Researcher: The target is a bacterial thiamine-binding protein domain-containing protein: MAMVAVSISPIGTGETSVSHFVAEAERVLARYPALNYRLDPMFTTIEGDLSTIFAAIQEMHEALVAMGAKRLSTVIKIDDRRDVHHSMDEKVAAVLAKLNGEGASEWE

The starting binder is an antibody Fv, numbered sequentially along each chain: VH: QVQLVESGGGVVQPGRSLRLSCAASGFTSDSPLEHWVRQTPDRGLEWVAIINLISGRTFYADSVKGRFTISRDNYKNTLYLQMNSLRAEDTAVYFCARDSIIGGELIGILYWGQGTLVTVSS VL: DIQMTQSPSTLSASVGDRVTITCRASQSVIRNLAWYQQKPGKAPKLLIYKASNLQTGVPSRFSGSGSGTEFTLTISGLQPDDFVTYYCLQYLGIYTFGQGTKVEIK

Folding the sequences together gives this model.
């Protein structure tokens, strides 16, 4: 299972606002039952099966091209954890516990 | 060991409602994906609905959208299928099912109940 | 929705035979393809996951291959208990089963 941060930026659209492109990308994600996701200011965070995440990202590209995007720039960061499954909330909670000195001297 | 046990099947008239239950036991924290799958001799296995236990999001086969509702009571560890406006074509054996994760990979449905029969006839 | 076409619908064979069952997807499912065995009156049993990975406790005579749109289940050296029904499942998006293959004794 993986946690992925993805940002897809349309290039050369003639507009400064990309909110309608972001909304369409989120509608693509909403069609995947096995994925959990959260829209953040700089990225969308996706959690689930890595193969499914890649298929969703590729479909997001196709959807944006269908909306008139001619060039897309995409940044993907992948945390592919095969030993222990952590949710987005659990990962954030572990960091907060370390900041507050709660529970552990080690990450995890 | 994980065990899934369906109940609530029976004979009902078209247009009526029925609620299926699936009691789960022996679960460790594993995949968050639970399903209903139905089967007839003619059409084989048909996926019906899924709930993601983390997000609470639900999805349905086109054949049941607007009529069926999947839900879960996490306190009782029980999955439900509310079936409204039943039709003759909804006659099937209904299985509850759950995915698993092995070596960090989603493996599809691993755990199945033994099924409960729903018959919709006049 | 991704359509799964499973072939053949029925297959006649003898004990000891090698048989192959095929599933084709209407679009790529990458490797998110599972194979199930179902005996009469029983729930399906997982044989193969992620196209080629053998599930724990499944005999090594079962194997899976393929990726993208075309997948095969191979049974090398059929045993008496193998004359039952098999299904593929794609689990990339909305889950879809093949229509099944009944393996019958010749």
């Amino acid at each position: 299972m993986a946690m992925v941060a993805v940002s897809i930026s349309p290039i050369g659209t003639g507009e400064t606002s990309v909110s309608h492109f972001v909304a369409e990308a989120e509608r693509v994600l909403a069609r995947y039952p096995a994925l959990n996701y959260r829209l953040d200011p700089m990225f969308t965070t996706i959690e689930g099966d890595l193969s499914t995440i890649f298929a969703a990202i590729q479909e997001m590209h196709e959807a944006l091209v269908a909306m008139g995007a001619k060039r897309l720039s995409t940044v993907i960061k992948i945390d592919d954890r095969r030993d222990v499954h952590h949710s987005m909330d659990e990962k954030v909670a572990a960091v907060l516990a370390k900041l507050n000195g709660e529970g552990a001297s080690e990450w995890e | 060991q994980v065990q899934l046990v369906e109940s609530g099947g029976g004979v009902v008239q078209p247009g009526r409602s029925l609620r299926l239950s699936c009691a789960a036991s022996g679960f460790t924290s594993d995949s968050p994906l639970e399903h209903w799958v139905r089967q007839t001799p003619d059409r084989g296995l048909e996926w019906v609905a899924i709930i993601n236990l983390i997000s609470g999001r639900t999805f349905y086969a086109d054949s049941v959208k607007g009529r069926f509702t999947i839900s879960r009571d996490n306190y009782k560890n029980t999955l439900y299928l509310q079936m409204n406006s039943l039709r003759a074509e909804d006659t099937a054996v209904y299985f509850c099912a759950r995915d698993s994760i092995i070596g960090g990979e989603l493996i599809g449905i691993l755990y199945w109940g033994q099924g409960t029969l729903v018959t919709v006839s006049s | 929705d991704i359509q799964m076409t499973q072939s053949p619908s029925t297959l006649s064979a003898s004990v000891g035979d090698r048989v192959t069952i095929t599933c084709r997807a209407s679009q790529s499912v990458i490797r998110n393809l599972a194979w199930y065995q179902q005996k009469p009156g029983k729930a399906p049993k997982l044989l193969i996951y992620k196209a080629s990975n053998l599930q724990t406790g499944v005999p090594s005579r079962f194997s899976g291959s393929g990726s993208g749109t075309e997948f095969t289940l191979t049974i090398s050296g059929l045993q008496p208990d193998d004359f039952v029904t098999y299904y593929c499942l794609q689990y990339l998006g909305i889950y879809t089963f093949g229509q099944g293959t009944k393996v019958e004794i010749k």

Where do they meet?

Modeller: Heavy CDR2 lies against the target's Tyr32 to Leu35 loop and the adjoining strand. Heavy CDR3 reaches target Met1, Asp49 and Arg82, while the light chain meets Asp49 and the helix carrying Ser51, Thr52 and Ala55. All structures and binding effects here are computed predictions, not laboratory measurements.

Researcher: The first trial is heavy P32N/I101W. What happens?

Modeller: Heavy Pro32 has no stable contact, and Ile101 rests on target Met1. The variant is a better predicted binder and becomes the baseline, the design that new swaps build on. Trp101 covers target Met1, Gly48 and Asp49, while Asn32 grazes target Asn36. The broad ring probably helps, though neither swap is tested alone.

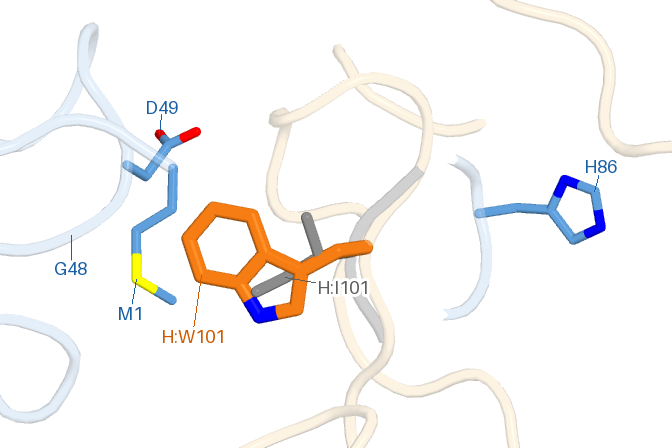
Heavy I101W beside target Met1, Gly48 and Asp49, with the old side chain gray, the new orange and target residues blue. Only one of the repeated predictions is pictured each time, with dashes for its possible hydrogen bonds; a bond that most other predictions lack is treated as absent in the text.

Researcher: What about heavy G104F/light I30M?

Modeller: Heavy Gly104 shares a backbone hydrogen bond with target Met1, and light Ile30 touches target Ala55. This is a poorer predicted binder. Met30 keeps its contact and Phe104 leans on target Arg82, but the Met1 bond disappears, as does heavy Gly103's bond to Arg82. Bulk may distort this glycine-rich loop.

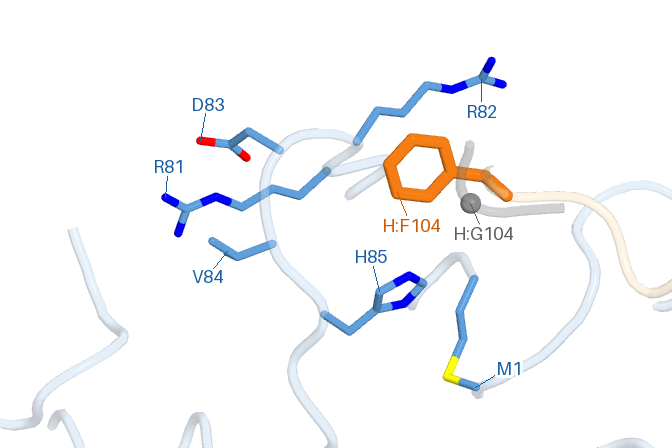
Heavy G104F near target Met1, Arg81 and Arg82.

Researcher: And heavy F59W/light I30D?

Modeller: Heavy Phe59 sits against target Pro33, and light Ile30 against target Ala55. Predicted binding is about the same, so the baseline stays. In a shifted pose, Trp59 adds a hydrogen bond to target Ala30's backbone, and Asp30 brushes target Ser51. Bonds form and break elsewhere, perhaps cancelling out.

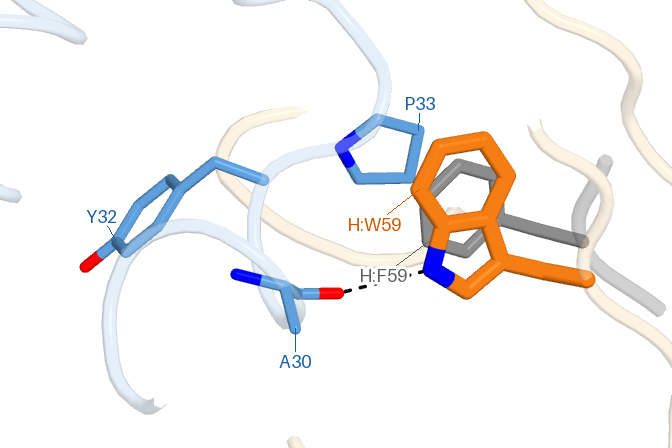
Heavy F59W with target Ala30, Tyr32 and Pro33.

Researcher: How does heavy S29F/light N32Q fare?

Modeller: Heavy Ser29 has no regular partner, while light Asn32 hydrogen-bonds to target Asp49 and Thr52. The variant is expected to be a stronger binder, and both swaps carry forward. Gln32 keeps those bonds, and Phe29's backbone bonds to target Glu90. Either that bond or a better fit of the longer amide could be responsible.

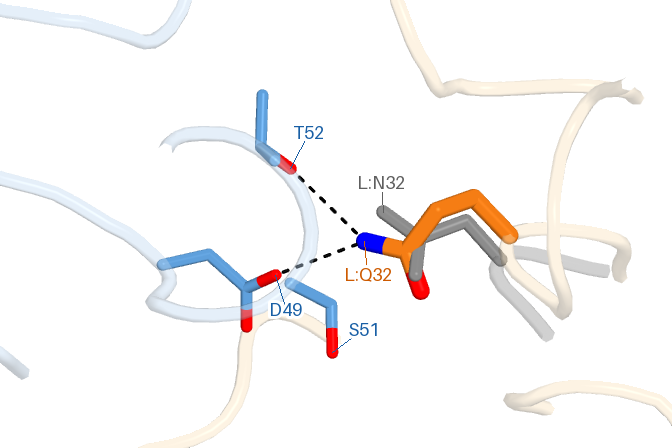
Light N32Q beside target Asp49, Ser51 and Thr52.

Researcher: What does heavy F29S/W101E do?

Modeller: Heavy Phe29 has that bond to target Glu90, and Trp101 spans target Met1, Gly48 and Asp49. Replacing them gives a far poorer predicted binder. Ser29 loses contact, and Glu101 only skims Met1. Beyond the lost packing, a carboxylate near Asp49 is probably unfavorable.

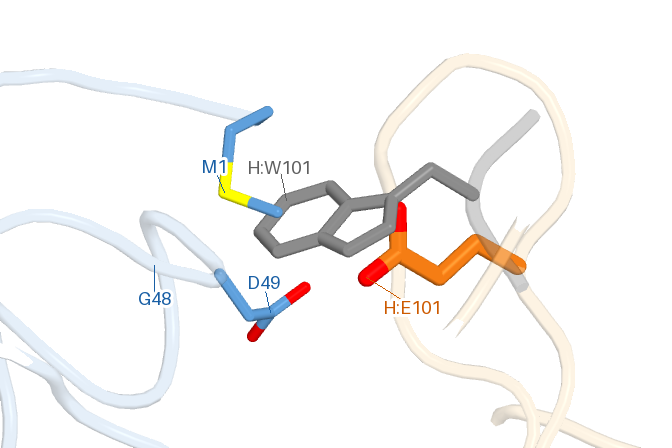
Heavy W101E near target Met1, Gly48 and Asp49.

Researcher: And light Q32E/L92K?

Modeller: Light Gln32 bonds to target Asp49 and Thr52, and Leu92 lies against target Tyr32, Thr52 and Ala55. Expected binding hardly changes, and neither swap is kept. Glu32 bonds to target Ser51 but sits near the like-charged Asp49. Lys92 trades some packing for a salt bridge to target Glu59. The heavy chain gains packing but loses Glu105's salt bridge to target Arg82, so the changes may balance.

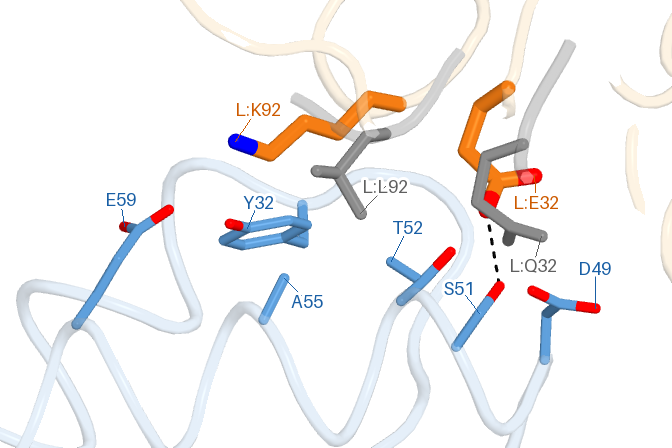
Light Q32E/L92K with target Tyr32, Asp49, Ser51 and Glu59.

Researcher: What comes of heavy F29Y/G103T?

Modeller: Heavy Phe29's backbone bonds to target Glu90, and Gly103 just reaches target Arg82. The prediction is roughly level, leaving the baseline in place. Tyr29 bonds backbone to backbone with target Asp89 and contacts target Val92, while Thr103 remains marginal. Further contacts appear toward the target's C-terminus, apparently without net benefit.

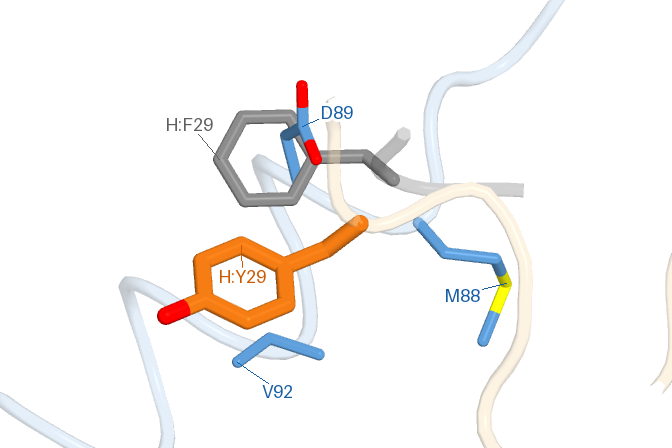
Heavy F29Y beside target Met88, Asp89 and Val92.

Researcher: How about heavy F27K/R57V?

Modeller: Heavy Phe27 makes no lasting contact. Arg57 hydrogen-bonds to the backbone of target Ala30, Tyr32 and Leu35, and rests on target Tyr37. A weaker binder is expected. Neither new residue engages the target, and the pose moves. Valine's side chain cannot donate hydrogen bonds to backbone carbonyls as arginine's does, which is the likelier cause.

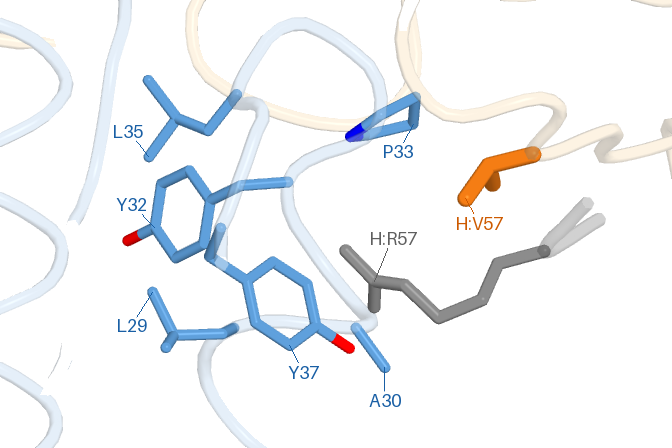
Heavy R57V with target Ala30, Tyr32, Leu35 and Tyr37.

Researcher: What does light L92F do alone?

Modeller: Light Leu92 contacts target Tyr32, Thr52 and Ala55. The swap yields a better predicted binder and joins the baseline. Phe92 has the same partners, light Ile30 gains target Ser51, and heavy Phe59 loses target Arg31. The improvement belongs to this swap, probably because the larger, flat ring fills the space between loop and helix more fully.

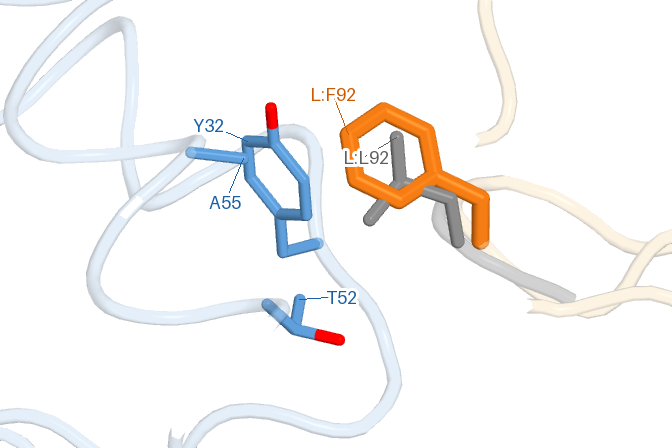
Light L92F among target Tyr32, Thr52 and Ala55.

Researcher: And heavy S55V/light I30L?

Modeller: Heavy Ser55 grazes target Asn36, and light Ile30 sits on target Ser51 and Ala55. This is expected to be a much weaker binder. Val55 presses against Asn36, and Leu30 loses Ala55. Heavy Arg57 also loses its bond to target Tyr32, and heavy Leu106 lets go of target Asp49. Modest shape changes seem to unsettle other contacts, though either swap could be at fault.

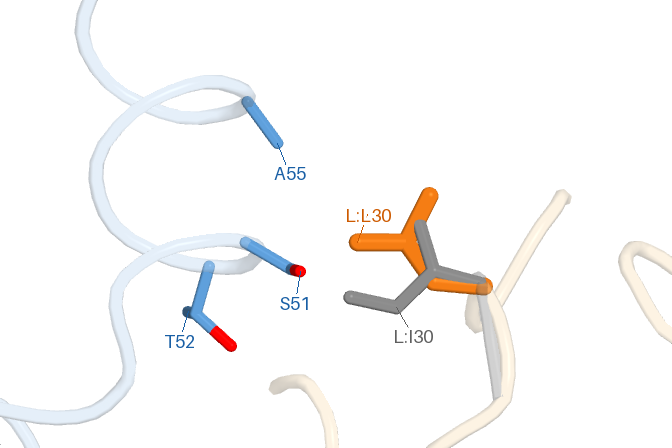
Light I30L beside target Ser51, Thr52 and Ala55.

Researcher: What happens with heavy G104F/L106D?

Modeller: Heavy Gly104 bonds to target Met1, while Leu106 holds target Asp49 through packing and a backbone bond. The result is a poorer predicted binder. Phe104 keeps the Met1 bond this time and contacts target Arg81 and Arg82, but Asp106 makes only glancing contacts. The pose shifts, and light Gln32 loses its Asp49 bond. Repulsion between the aspartates may add to crowding in the loop.

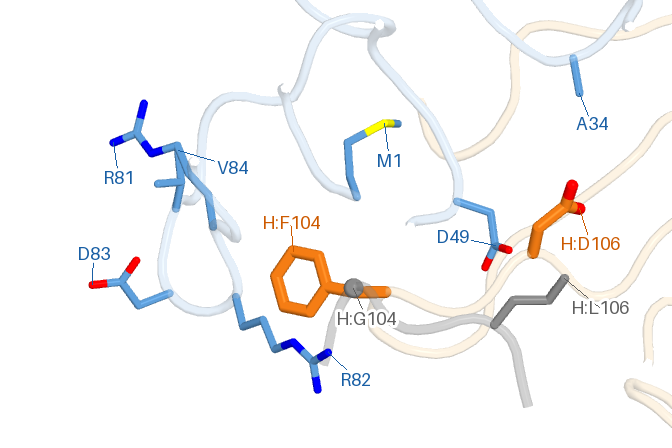
Heavy G104F/L106D near target Met1, Asp49, Arg81 and Arg82.

Researcher: How does heavy S55F/R57K compare?

Modeller: Heavy Ser55 lightly touches target Asn36, and Arg57 bonds to the backbone of target Ala30, Tyr32 and Leu35. The pair makes a far poorer predicted binder. Phe55 lies on target Asn36 and Tyr37, and Lys57 on Tyr37, but the backbone bonds vanish. Positive charge alone apparently cannot replace arginine's fan of donors, although Phe55 may also interfere.

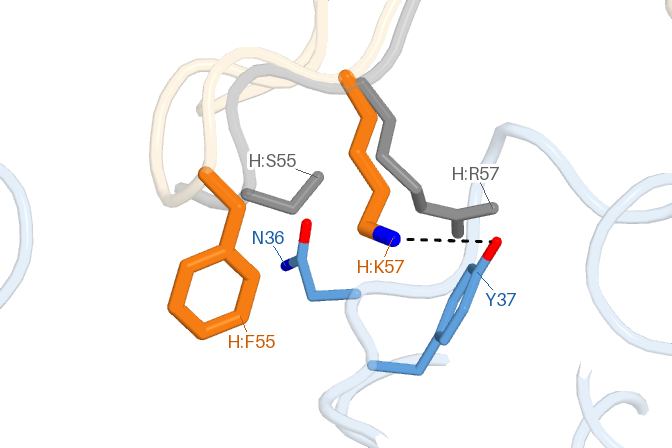
Heavy S55F/R57K with target Asn36 and Tyr37.

Researcher: And heavy E105G/light F92L?

Modeller: Heavy Glu105 now only brushes target Asp49 and Arg82, while light Phe92 covers target Tyr32, Thr52 and Ala55. The variant is expected to be a weaker binder. Gly105 skims Asp49, Leu92 keeps the ring's partners, and light Ile30 loses target Ser51. Undoing L92F could account for the drop, leaving Glu105's contribution unclear.

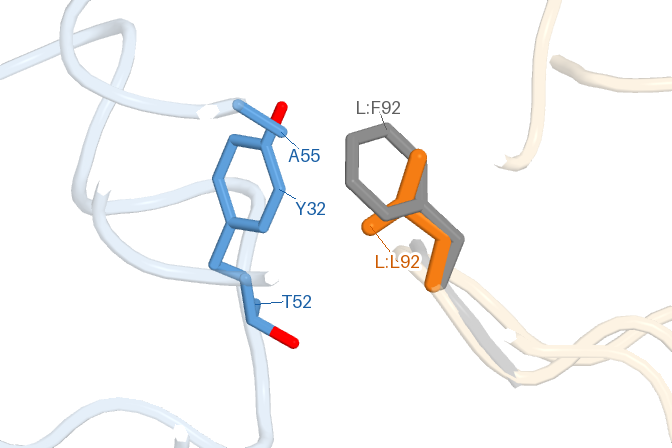
Light F92L among target Tyr32, Thr52 and Ala55.

Researcher: What about heavy N52V/R57E?

Modeller: Heavy Asn52 hydrogen-bonds to target Asn36 and the backbone of target Pro33, beside Arg57's bonds to the same stretch. A much weaker binder is expected. No reliable pose emerges, so the new contacts are unknown. Presumably the loss of donors matters, and glutamate would repel the target's carbonyl oxygens.

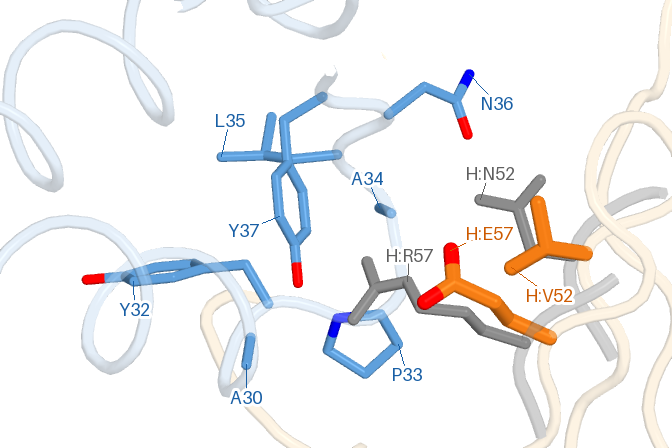
Heavy N52V/R57E overlaid on the baseline pose, with target Ala30, Pro33 and Asn36.

Researcher: And heavy N52T/R57I, at the same positions?

Modeller: These replace the same partners of the target's Ala30 to Asn36 stretch. This too is a far poorer predicted binder, with no trustworthy pose. No negative charge is added here, so lost reach and hydrogen bonding offer the simplest explanation for both trials.

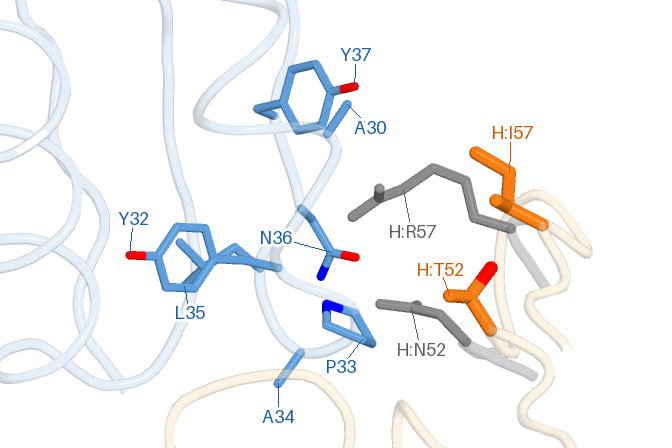
Heavy N52T/R57I overlaid on the baseline pose, with target Ala30, Pro33 and Asn36.

Researcher: What does heavy W101L/G103Y give?

Modeller: Heavy Trp101 covers target Met1, Gly48 and Asp49, and Gly103's backbone bonds to target Arg82 in this baseline. The swaps produce a poorer predicted binder. Leu101 reaches only Met1, Tyr103 grazes target Arg82 and His86, and heavy Leu106 loses Asp49. Leucine seems too small to replace the ring, though tyrosine may share the blame.

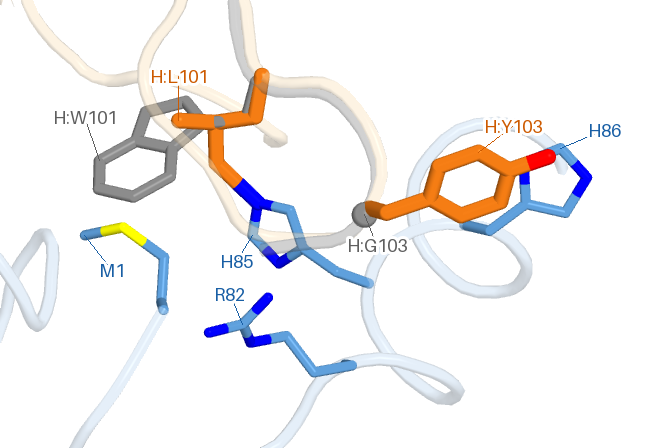
Heavy W101L/G103Y near target Met1, Arg82 and His86.

Researcher: How about heavy G103F/L110D?

Modeller: Heavy Gly103 has its bond to target Arg82, and Leu110 has no consistent contact. Predicted binding is essentially unchanged, so the baseline stands. Phe103 merely brushes Arg82, and Asp110 stays unengaged. That backbone bond therefore looks dispensable.

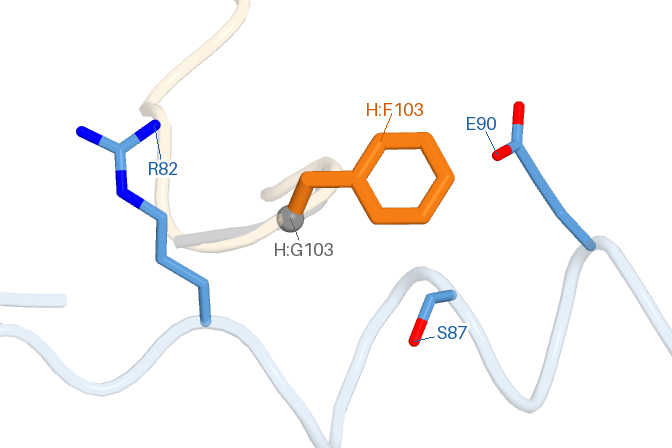
Heavy G103F with target Arg82, Ser87 and Glu90.

Researcher: And heavy L33F?

Modeller: Heavy Leu33 rests on target Ala34. With phenylalanine there, the design is expected to be a much weaker binder. Phe33 still touches Ala34, so the contacts don't explain the drop. The ring may simply be too bulky.

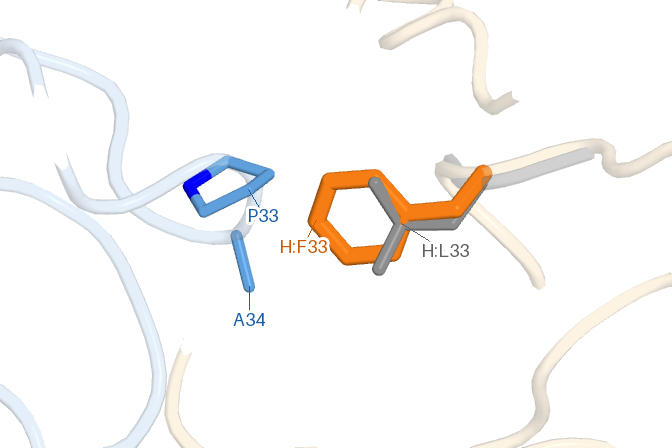
Heavy L33F beside target Pro33 and Ala34.

Researcher: Which design comes out best overall?

Modeller: The one carrying heavy S29F/P32N/I101W and light N32Q/L92F. It is a far better predicted binder than the start, with a confidently modelled interface: VH: QVQLVESGGGVVQPGRSLRLSCAASGFTFDSNLEHWVRQTPDRGLEWVAIINLISGRTFYADSVKGRFTISRDNYKNTLYLQMNSLRAEDTAVYFCARDSWIGGELIGILYWGQGTLVTVSS VL: DIQMTQSPSTLSASVGDRVTITCRASQSVIRQLAWYQQKPGKAPKLLIYKASNLQTGVPSRFSGSGSGTEFTLTISGLQPDDFVTYYCLQYFGIYTFGQGTKVEIK

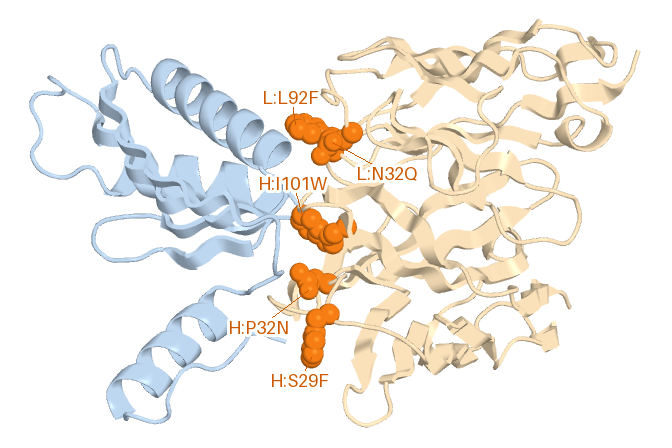
The final complex, with the target pale blue, the binder pale orange and side chains that differ from the start as orange spheres.

Researcher: So what does this target want from a binder?

Modeller: The predictions favor hydrogen-bond donors facing the target's Ala30 to Asn36 stretch, namely arginine at heavy 57 and asparagine at heavy 52. They favor broad rings at heavy 101, over target Met1, Gly48 and Asp49, and at light 92, against target Tyr32, Thr52 and Ala55. Around target Asp49, the best model places light Gln32's amide, light Lys50's positive charge and heavy Leu106's backbone. Heavy 33 prefers leucine to phenylalanine, whereas heavy 103 tolerates larger residues.

They argue against replacing heavy Arg57, even with lysine, against acids at heavy 101 or 106, and against bulk at heavy 55 or 104. Only light L92F and heavy L33F are tested singly, so the other preferences are inferred from paired swaps and modelled contacts.